Shaping a nanobody against a cyclophilin-like domain

The target was a cyclophilin-like domain-containing protein from Desulfovibrio: MLLKLLRMSARLFLRAVFLVLLTSLPVQDAAAGPGDVQVRLLFAGQEARVVLKDTPAARGLCALLPLELTFEDYNATEKIAVLPKRLSIGESPTICDPEPGTLAYFIPWGNLAIFYRDFRLSRNLVPLGRVVSGLEALGSMQGDFLLRMERVQ

The starting binder was a 120-residue nanobody: EVQLVESGGGLVQPGGSLRLSCAASGFTSSSYVMAWFRQAPGKEREFVAESNIYVPPKYGASVVGRFTMSRDDSKNTVYLQMNSLRAEDTAVYYCAAVRIDERSIDFDYWGQGTLVTVSS

Modelled complex:
């Protein structure tokens, strides 16, 4: 059964927001846990964080770090950069329904893709990880930009 | 002009084997995802197998372990080896193709089909 958010009146909403702020429960959108492989993305004096999946393709990316790549916008849905070396896919999934925050690898072009909007179910798209912080800053970059990727651990 | 022509269909007994061919023209098959689908009378079209040069072939659950897809890119041809055939494998078999760098899971080109009948 689909749950819809109920709209509240301005006065009631303001009081509800104030109460939530005082007794706030953590909202768990995307979280890094102990032992996760994290990657730091440094661009234009800003930082984003990615948690990598434990798959052959994601481990292959990790083995290439640190990297410095030029990212560009693609289709107003993702930031892309070609890797210097193709990833070995192994038993990694090769189909993906990307969401905002998905880090993936597109096999035919050999590029990373960081989605900041929804995209359709895609063939030859290998999920590598998720952006857990800094996605808005990354998605708002205009034009081509230099991005440094490095392992946090 | 892109064309896909299936051949090798026919009548076969249960437990038998049959090999289908799909000859492509108008494009280089290694630049495409090639696939087999089938449609039995009164049923929806069913995925059978898919091949692309970057990953191992994929199979539908109803045929895995019995069917093997292969490709000969020098002849622009893909094959479907069908073993241990059953009555439920009776269908028109279609070859399909889409550019390998196309992200959509849909296929753009379809052959005319070849009929496979499995009966005693």
């Amino acid at each position: 059964m689909l749950l819809k958010l109920l709209r509240m009146s301005a006065r009631l909403f303001l009081r509800a927001v104030f109460l939530v702020l005082l007794t706030s429960l953590p909202v768990q959108d995307a979280a890094a846990g102990p032992g996760d492989v994290q990657v730091r993305l440094l661009f234009a004096g800003q930082e984003a964080r990615v948690v990598l999946k434990d798959t052959p393709a994601a481990r292959g990316l990790c083995a290439l770090l640190p990297l410095e790549l030029t990212f560009e916008d693609y289709n107003a849905t993702e930031k892309i950069a070609v890797l210097p070396k193709r990833l070995s896919i192994g038993e990694s999934p090769t189909i993906c329904d990307p969401e905002p925050g998905t880090l993936a690898y597109f096999i035919p072009w050999g590029n990373l893709a960081i989605f900041y909007r929804d995209f359709r179910l895609s063939r030859n798209l290998v999920p590598l990880g998720r952006v857990v912080s800094g996605l808005e800053a990354l998605g708002s970059m205009q034009g081509d930009f230099l991005l440094r990727m490095e392992r946090v651990q | 002009e892109v064309q896909l022509v299936e051949s090798g269909g026919g009548l076969v007994q249960p437990g038998g084997s049959l090999r289908l061919s799909c000859a492509a023209s108008g494009f280089t098959s290694s630049s495409y995802v090639m696939a087999w689908f089938r449609q039995a009378p009164g049923k929806e079209r069913e995925f059978v197998a898919e091949s692309n040069i970057y990953v191992p072939p994929k199979y539908g659950a109803s045929v895995v372990g019995r069917f093997t897809m292969s490709r000969d890119d020098s002849k622009n041809t893909v094959y479907l080896q069908m073993n241990s055939l059953r009555a439920e494998d009776t269908a028109v078999y279609y070859c399909a193709a889409v550019r390998i760098d196309e992200r959509s899971i849909d296929f753009d080109y379809w052959g005319q089909g070849t009929l496979v009948t499995v009966s005693s």

Residues are numbered sequentially along each chain, without an antibody numbering scheme. Nothing was tested at the bench, so every structure and every effect on binding is a model's prediction.

The site on the target centred on a loop running from F119 to N124, which includes the positively charged R120 and R123. Around it lay the helical residues I107, P108 and W109, the strand residues Y74, E78, F106 and F115, and the further loop residues R86, I89, T94 and I95.

The nanobody met this surface mainly through CDR2 and CDR3. In CDR2, E50 formed a salt bridge with target R123, while N52 and K58 hydrogen-bonded to target N124 and T94, respectively. CDR3 followed the target's loop, with binder R103 pairing with target E78 and resting against target F106, F119 and S122. Each candidate was built from the best design so far, called the reference, and compared with it.

The first candidate combined two CDR3 swaps, E102Q and F107R, and looked in the model like a far worse binder than the reference. Binder E102 had formed a salt bridge with target R120, and binder F107 had grazed target R123. The variant could not be placed reliably on the target. Glutamine removed a negative charge, and arginine replaced an aromatic ring with a positive charge near an already positive loop. The pair may have suited that loop poorly, but their effects could not be separated.

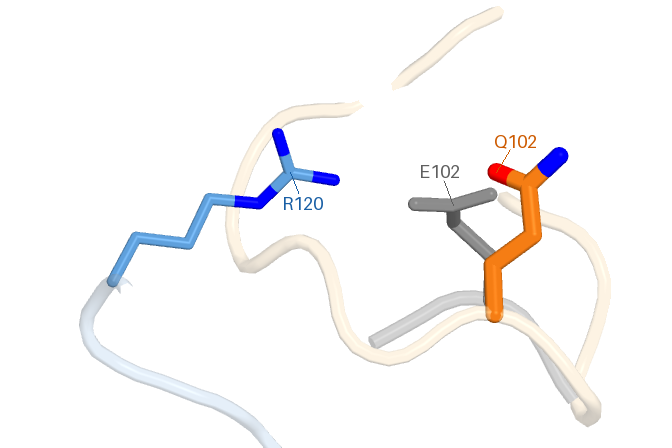
Binder swap E102Q near target R120, with the old side chain in gray, the new one in orange and target residues in blue. In every panel, a dashed line is a polar contact in that particular model; the text goes by what most predictions agree on, which may be fewer bonds.

With E50R in CDR2, predicted binding was much weaker than for the reference. The glutamate had been paired with target R123, and with arginine in its place no dependable complex emerged. Reversing the charge probably turned an attraction into a repulsion, while also demanding room for a longer side chain.

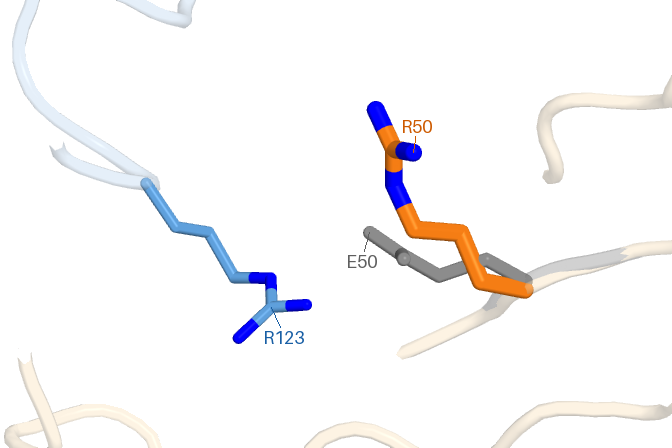
Binder swap E50R near target R123, with the variant laid onto the earlier design's pose.

When CDR3 received D101G and E102D together, the complex was expected to form far less readily. Binder D101 had lightly brushed target F106, P108 and W109, and binder E102 had reached target R120. The model found no convincing arrangement for the variant. Glycine may have loosened the loop, and aspartate held its charge on a shorter arm, but neither swap could be blamed individually.

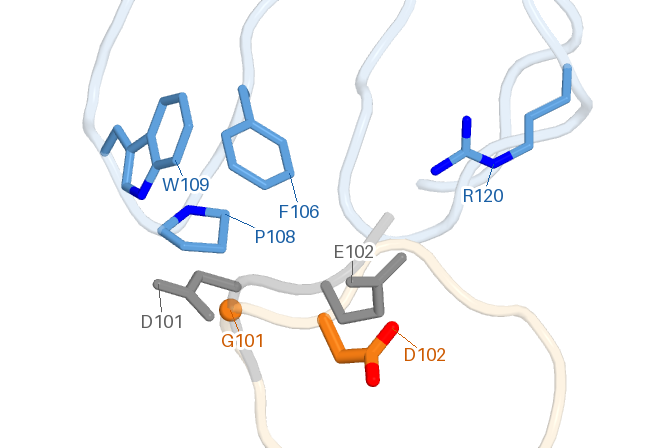
Binder swaps D101G and E102D, with target F106, P108, W109 and R120.

With I105L in CDR3, the nanobody was predicted to bind the target better. Isoleucine had rested against target L121 and made a backbone hydrogen bond to target R123. Leucine lay against both residues, and binder D101 now settled against target F106 and hydrogen-bonded to target W109. Leucine is the same size as isoleucine but branches farther from the backbone, which may have let CDR3 sit more closely. This candidate became the reference.

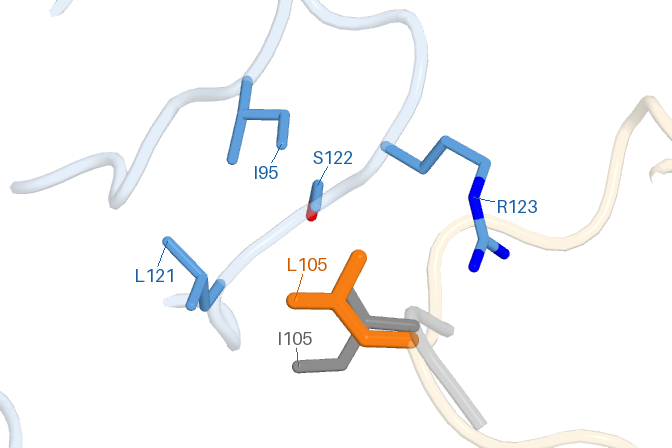
Binder swap I105L, with target I95, L121, S122 and R123.

The V55L variant, changed in CDR2, looked like a better binder than the reference in the prediction. Valine had touched target T94, and leucine kept that contact while extending to target I107. Binder Y54 also came against target R86, and binder F107 against target R123. One additional carbon apparently let the side chain cover more nonpolar surface. V55L was carried forward alongside I105L.

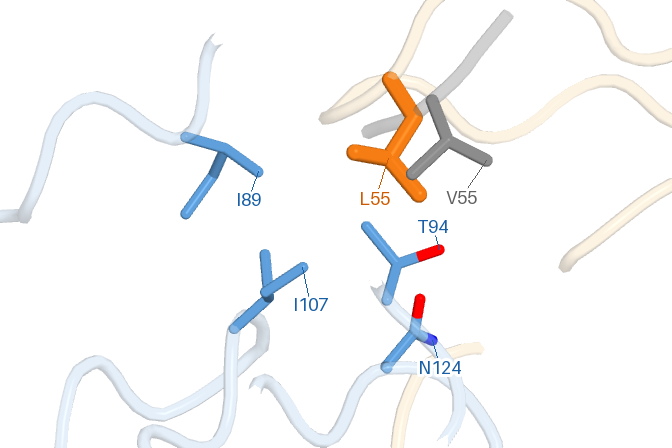
Binder swap V55L, with target I89, T94, I107 and N124.

For E102N, modelled binding was about equivalent to that of the reference. The salt bridge to target R120 gave way to glancing contact with target R120 and R123, and binder D101 lost its hydrogen bond to target W109. Neither interaction therefore seemed essential. An exposed salt bridge can contribute little, because water solvates the separated charges well. The reference kept E102.

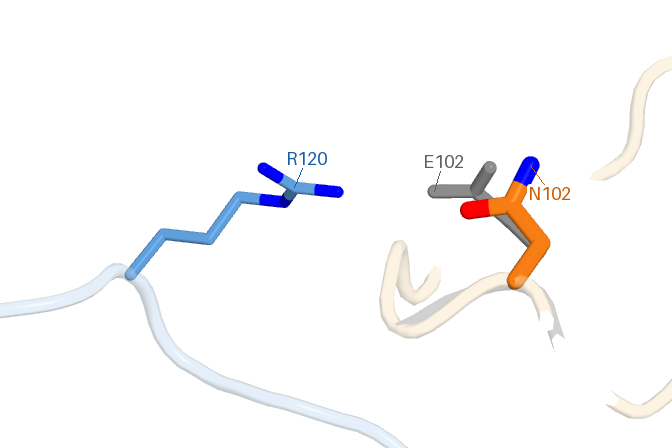
Binder swap E102N near target R120, with the old binder laid onto the new pose.

After the swap F107L, the complex was predicted to form far less readily. The binder's phenylalanine had lain against target R123, whereas leucine hardly reached it. A flat aromatic ring can support an arginine side chain and can also brace the base of CDR3. Leucine, though hydrophobic, may have been too small or the wrong shape for these roles.

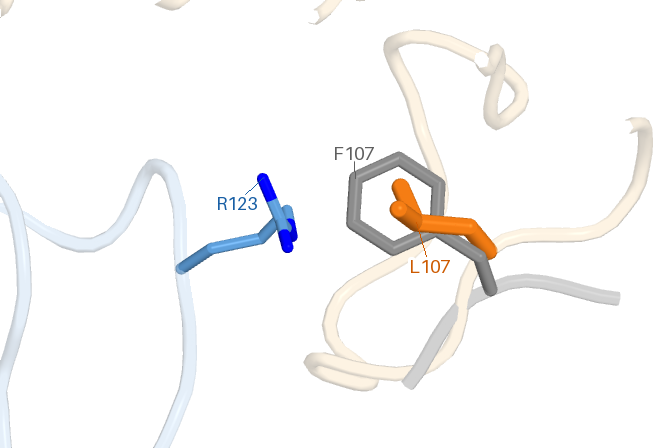
Binder swap F107L near target R123.

With E102N and F107Y together, the nanobody was expected to bind about as well as the reference, which stayed in place. Binder N102 again gave up the salt bridge to target R120, and binder Y107 only skimmed target R123. Since E102N alone had been neutral, tyrosine appeared to be tolerated. Both leucine and tyrosine had lost close contact with the arginine, so that contact did not explain their different outcomes. The ring itself seemed to matter, perhaps by supporting the shape of CDR3.

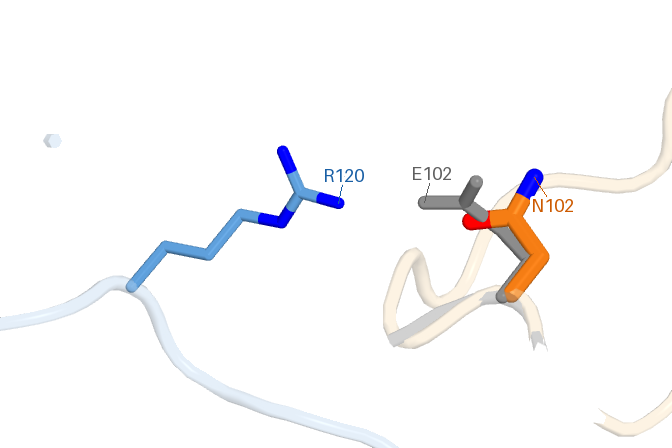
Binder swap E102N near target R120.

The L55Y variant was modelled as a far worse binder than the reference. Tyrosine kept leucine's contacts with target T94 and I107 and even added a hydrogen bond to target N124. Over in CDR3, however, binder D101 lost its hydrogen bond and close contact with target W109. The bulky ring may have shifted how the nanobody sat, although the contacts did not fully account for so large a drop. An added hydrogen bond was no guarantee of a better design.

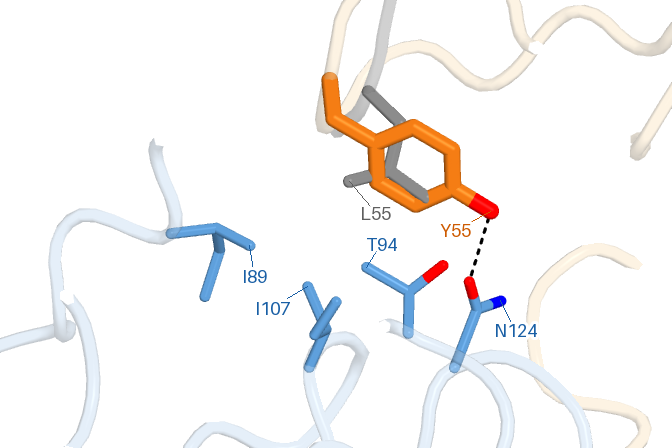
Binder swap L55Y, with target I89, T94, I107 and N124.

For S104L in CDR3, computed binding was much weaker than for the reference. Serine had made a backbone hydrogen bond to target R123, and the leucine variant had no trustworthy placement. A backbone bond can in principle survive a swap, but a large side chain may crowd a spot where two chains run close together.

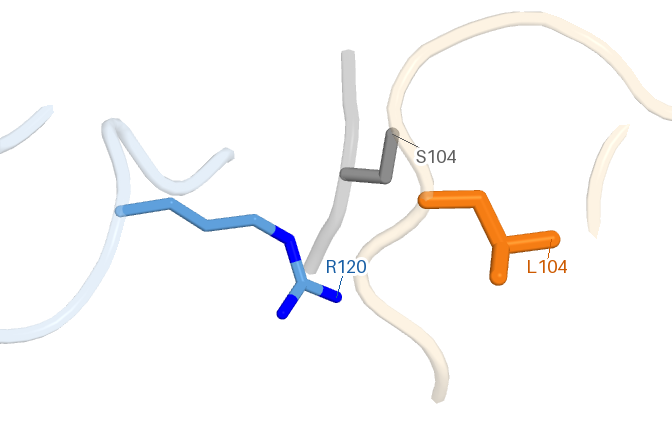
Binder swap S104L near target R120, with the variant laid onto the earlier design's pose.

With E50D, the complex was expected to form less readily. Aspartate kept the negative charge but made no lasting contact with the target, so the salt bridge to target R123 disappeared. Binder V33, in CDR1, also lost its contact with that arginine. Being one carbon shorter than glutamate, aspartate probably could not reach far enough to hold it in position.

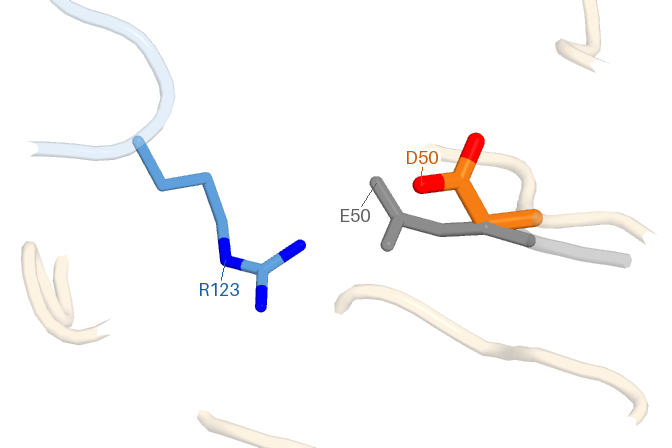
Binder swap E50D near target R123.

Given L105G, the nanobody was predicted to bind far worse. In the reference, leucine lay against target L121 and R123 and made a backbone hydrogen bond to the latter. With glycine, the model could not settle on a complex. Removing the side chain took away hydrophobic surface and probably made this stretch of CDR3 more flexible.

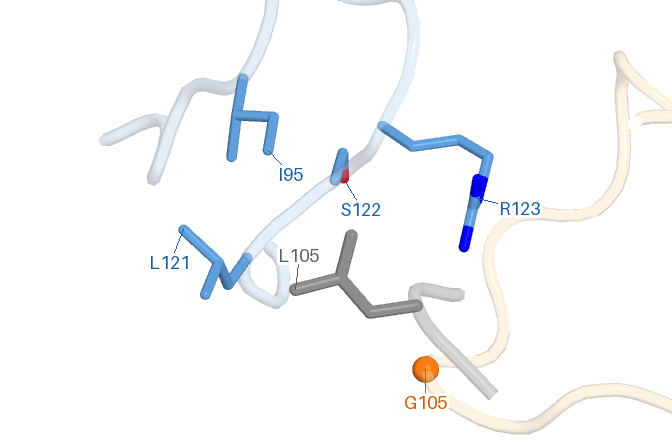
Binder swap L105G, with target I95, L121, S122 and R123 and the variant laid onto the earlier design's pose.

The N52G variant looked, by prediction, like a far worse binder than the reference. Asparagine had hydrogen-bonded to target N124, while glycine made no persistent contact. The losses spread, as binder V33, Y54 and L55 parted from target R123, P108 and T94, respectively. The amide side chain seemed to help position its neighbours as well as making its own bond.

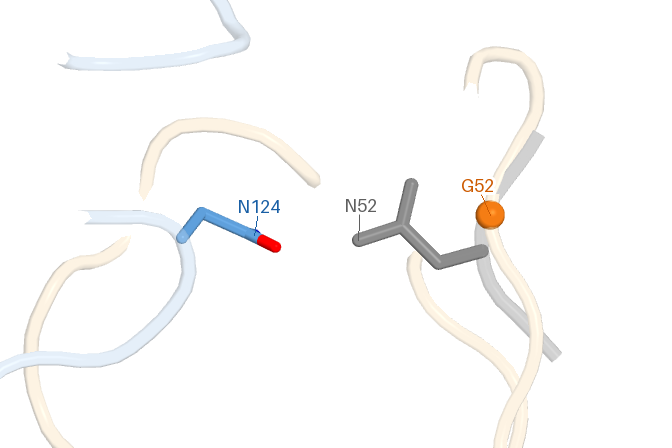
Binder swap N52G near target N124.

For E50Q, predicted binding was much weaker than for the reference. Glutamine has nearly the shape of glutamate but no charge, and it failed to hold target R123, which also slipped away from binder V33. Uncharged glutamine had cost more than short but charged aspartate. Position 50 thus appeared to need negative charge first, and enough length to deliver it.

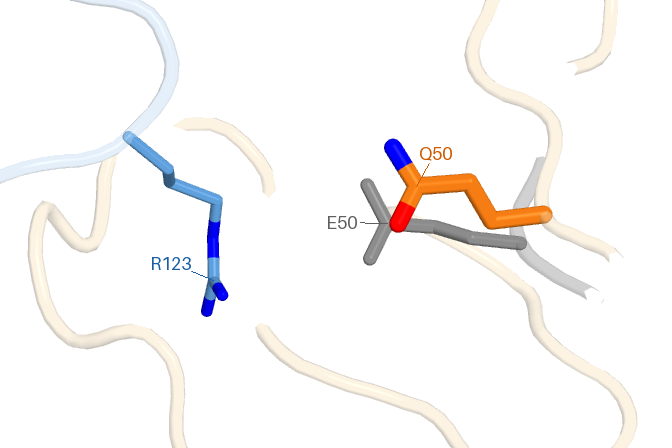
Binder swap E50Q near target R123.

When the binder underwent S104I, the modelled complex formed far less readily. Isoleucine preserved the backbone hydrogen bond to target R123 and added contact with target R120. However, binder V33 lost target R123, and binder D101 lost its hydrogen bond to target W109. Together with S104L, this suggested that a bulky hydrophobic side chain here disturbed the surrounding fit.

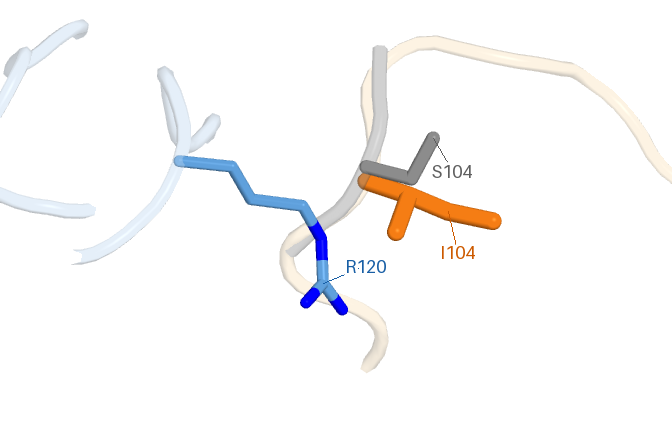
Binder swap S104I near target R120.

With E50Q and E102Y together, the nanobody was expected to bind far worse. The salt bridges to target R123 and R120 both vanished, binder Y102 only brushed target R123, and binder V33 again lost that arginine. E50Q alone had already caused a large drop, so little could be said about the tyrosine except that it offered no rescue.

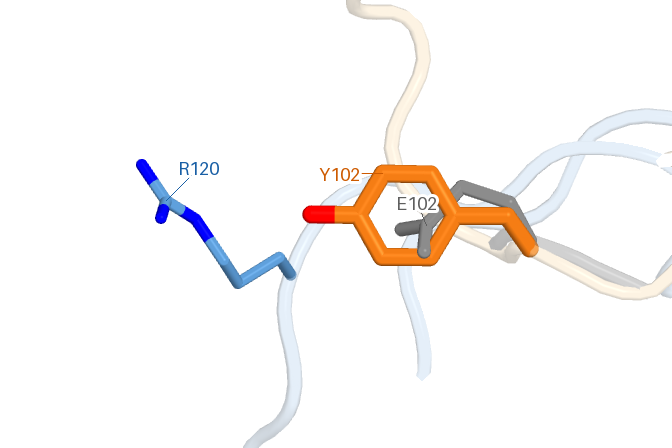
Binder swap E102Y near target R120.

The candidate carrying S31T in CDR1 and N52Q in CDR2 looked in the model like a better binder than the reference. Neither serine nor threonine at binder position 31 made lasting contact with the target. Glutamine kept the hydrogen bond to target N124 on a longer side chain. Binder Y54 gained a hydrogen bond to target R86 and ceded target P108 to binder I100, while binder D101 lost its hydrogen bond to target W109. The longer amide may have allowed this rearrangement, but neither swap was tested alone, so the credit belonged to the pair. Both were kept.

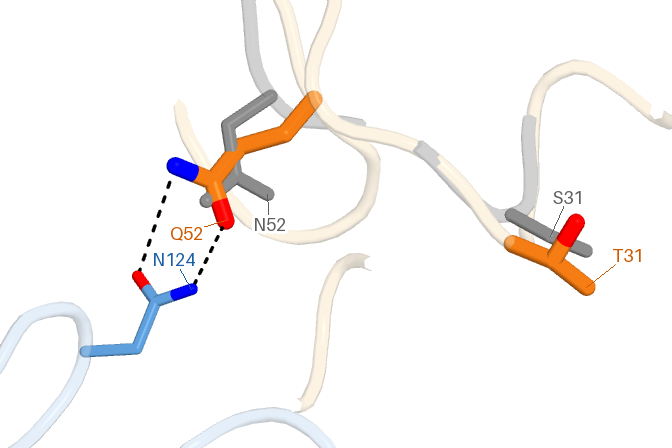
Binder swaps N52Q and S31T, with target N124.

That candidate was the best design overall, carrying S31T, N52Q, V55L and I105L. It was predicted to bind far better than the starting nanobody, with a confidently modelled interface.

Its sequence was: EVQLVESGGGLVQPGGSLRLSCAASGFTSSTYVMAWFRQAPGKEREFVAESQIYLPPKYGASVVGRFTMSRDDSKNTVYLQMNSLRAEDTAVYYCAAVRIDERSLDFDYWGQGTLVTVSS

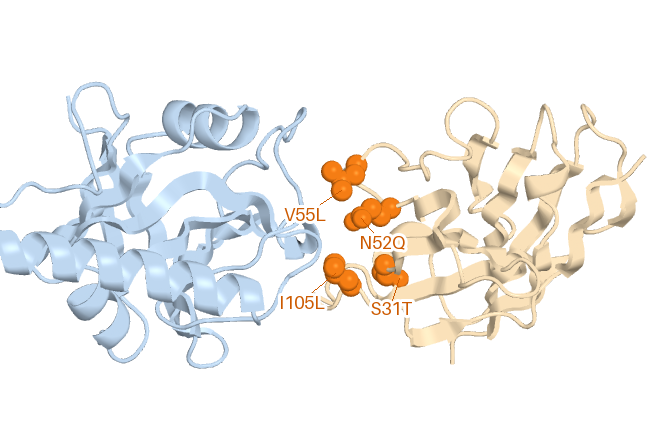
The whole final complex, with the target in pale blue, the binder in pale orange and the side chains that differ from the start as orange spheres.

The predictions favored a binder that surrounded target R123, with glutamate at binder position 50 supplying both charge and reach, V33 alongside, and CDR3 bonding through its backbone. In that loop they favored a small serine at 104, leucine at 105 against target L121 and R123, and an aromatic ring at 107. In CDR2 they favored an amide at 52 for target N124 and a medium-sized aliphatic leucine at 55, which ended up against target I89, T94 and I107. Binder Y54, K58, I100 and R103 also carried the interface but were never varied. The salt bridge from binder E102 to target R120 appeared dispensable, at least with asparagine as the replacement.

The changes to avoid, according to the predictions, were shortening, neutralizing or reversing the acid at binder position 50, glycine at 52 or 105, bulky side chains at 104, tyrosine at 55, and loss of the ring at 107. Overall, the predictions favored small adjustments of length and branching that preserved each position's chemistry.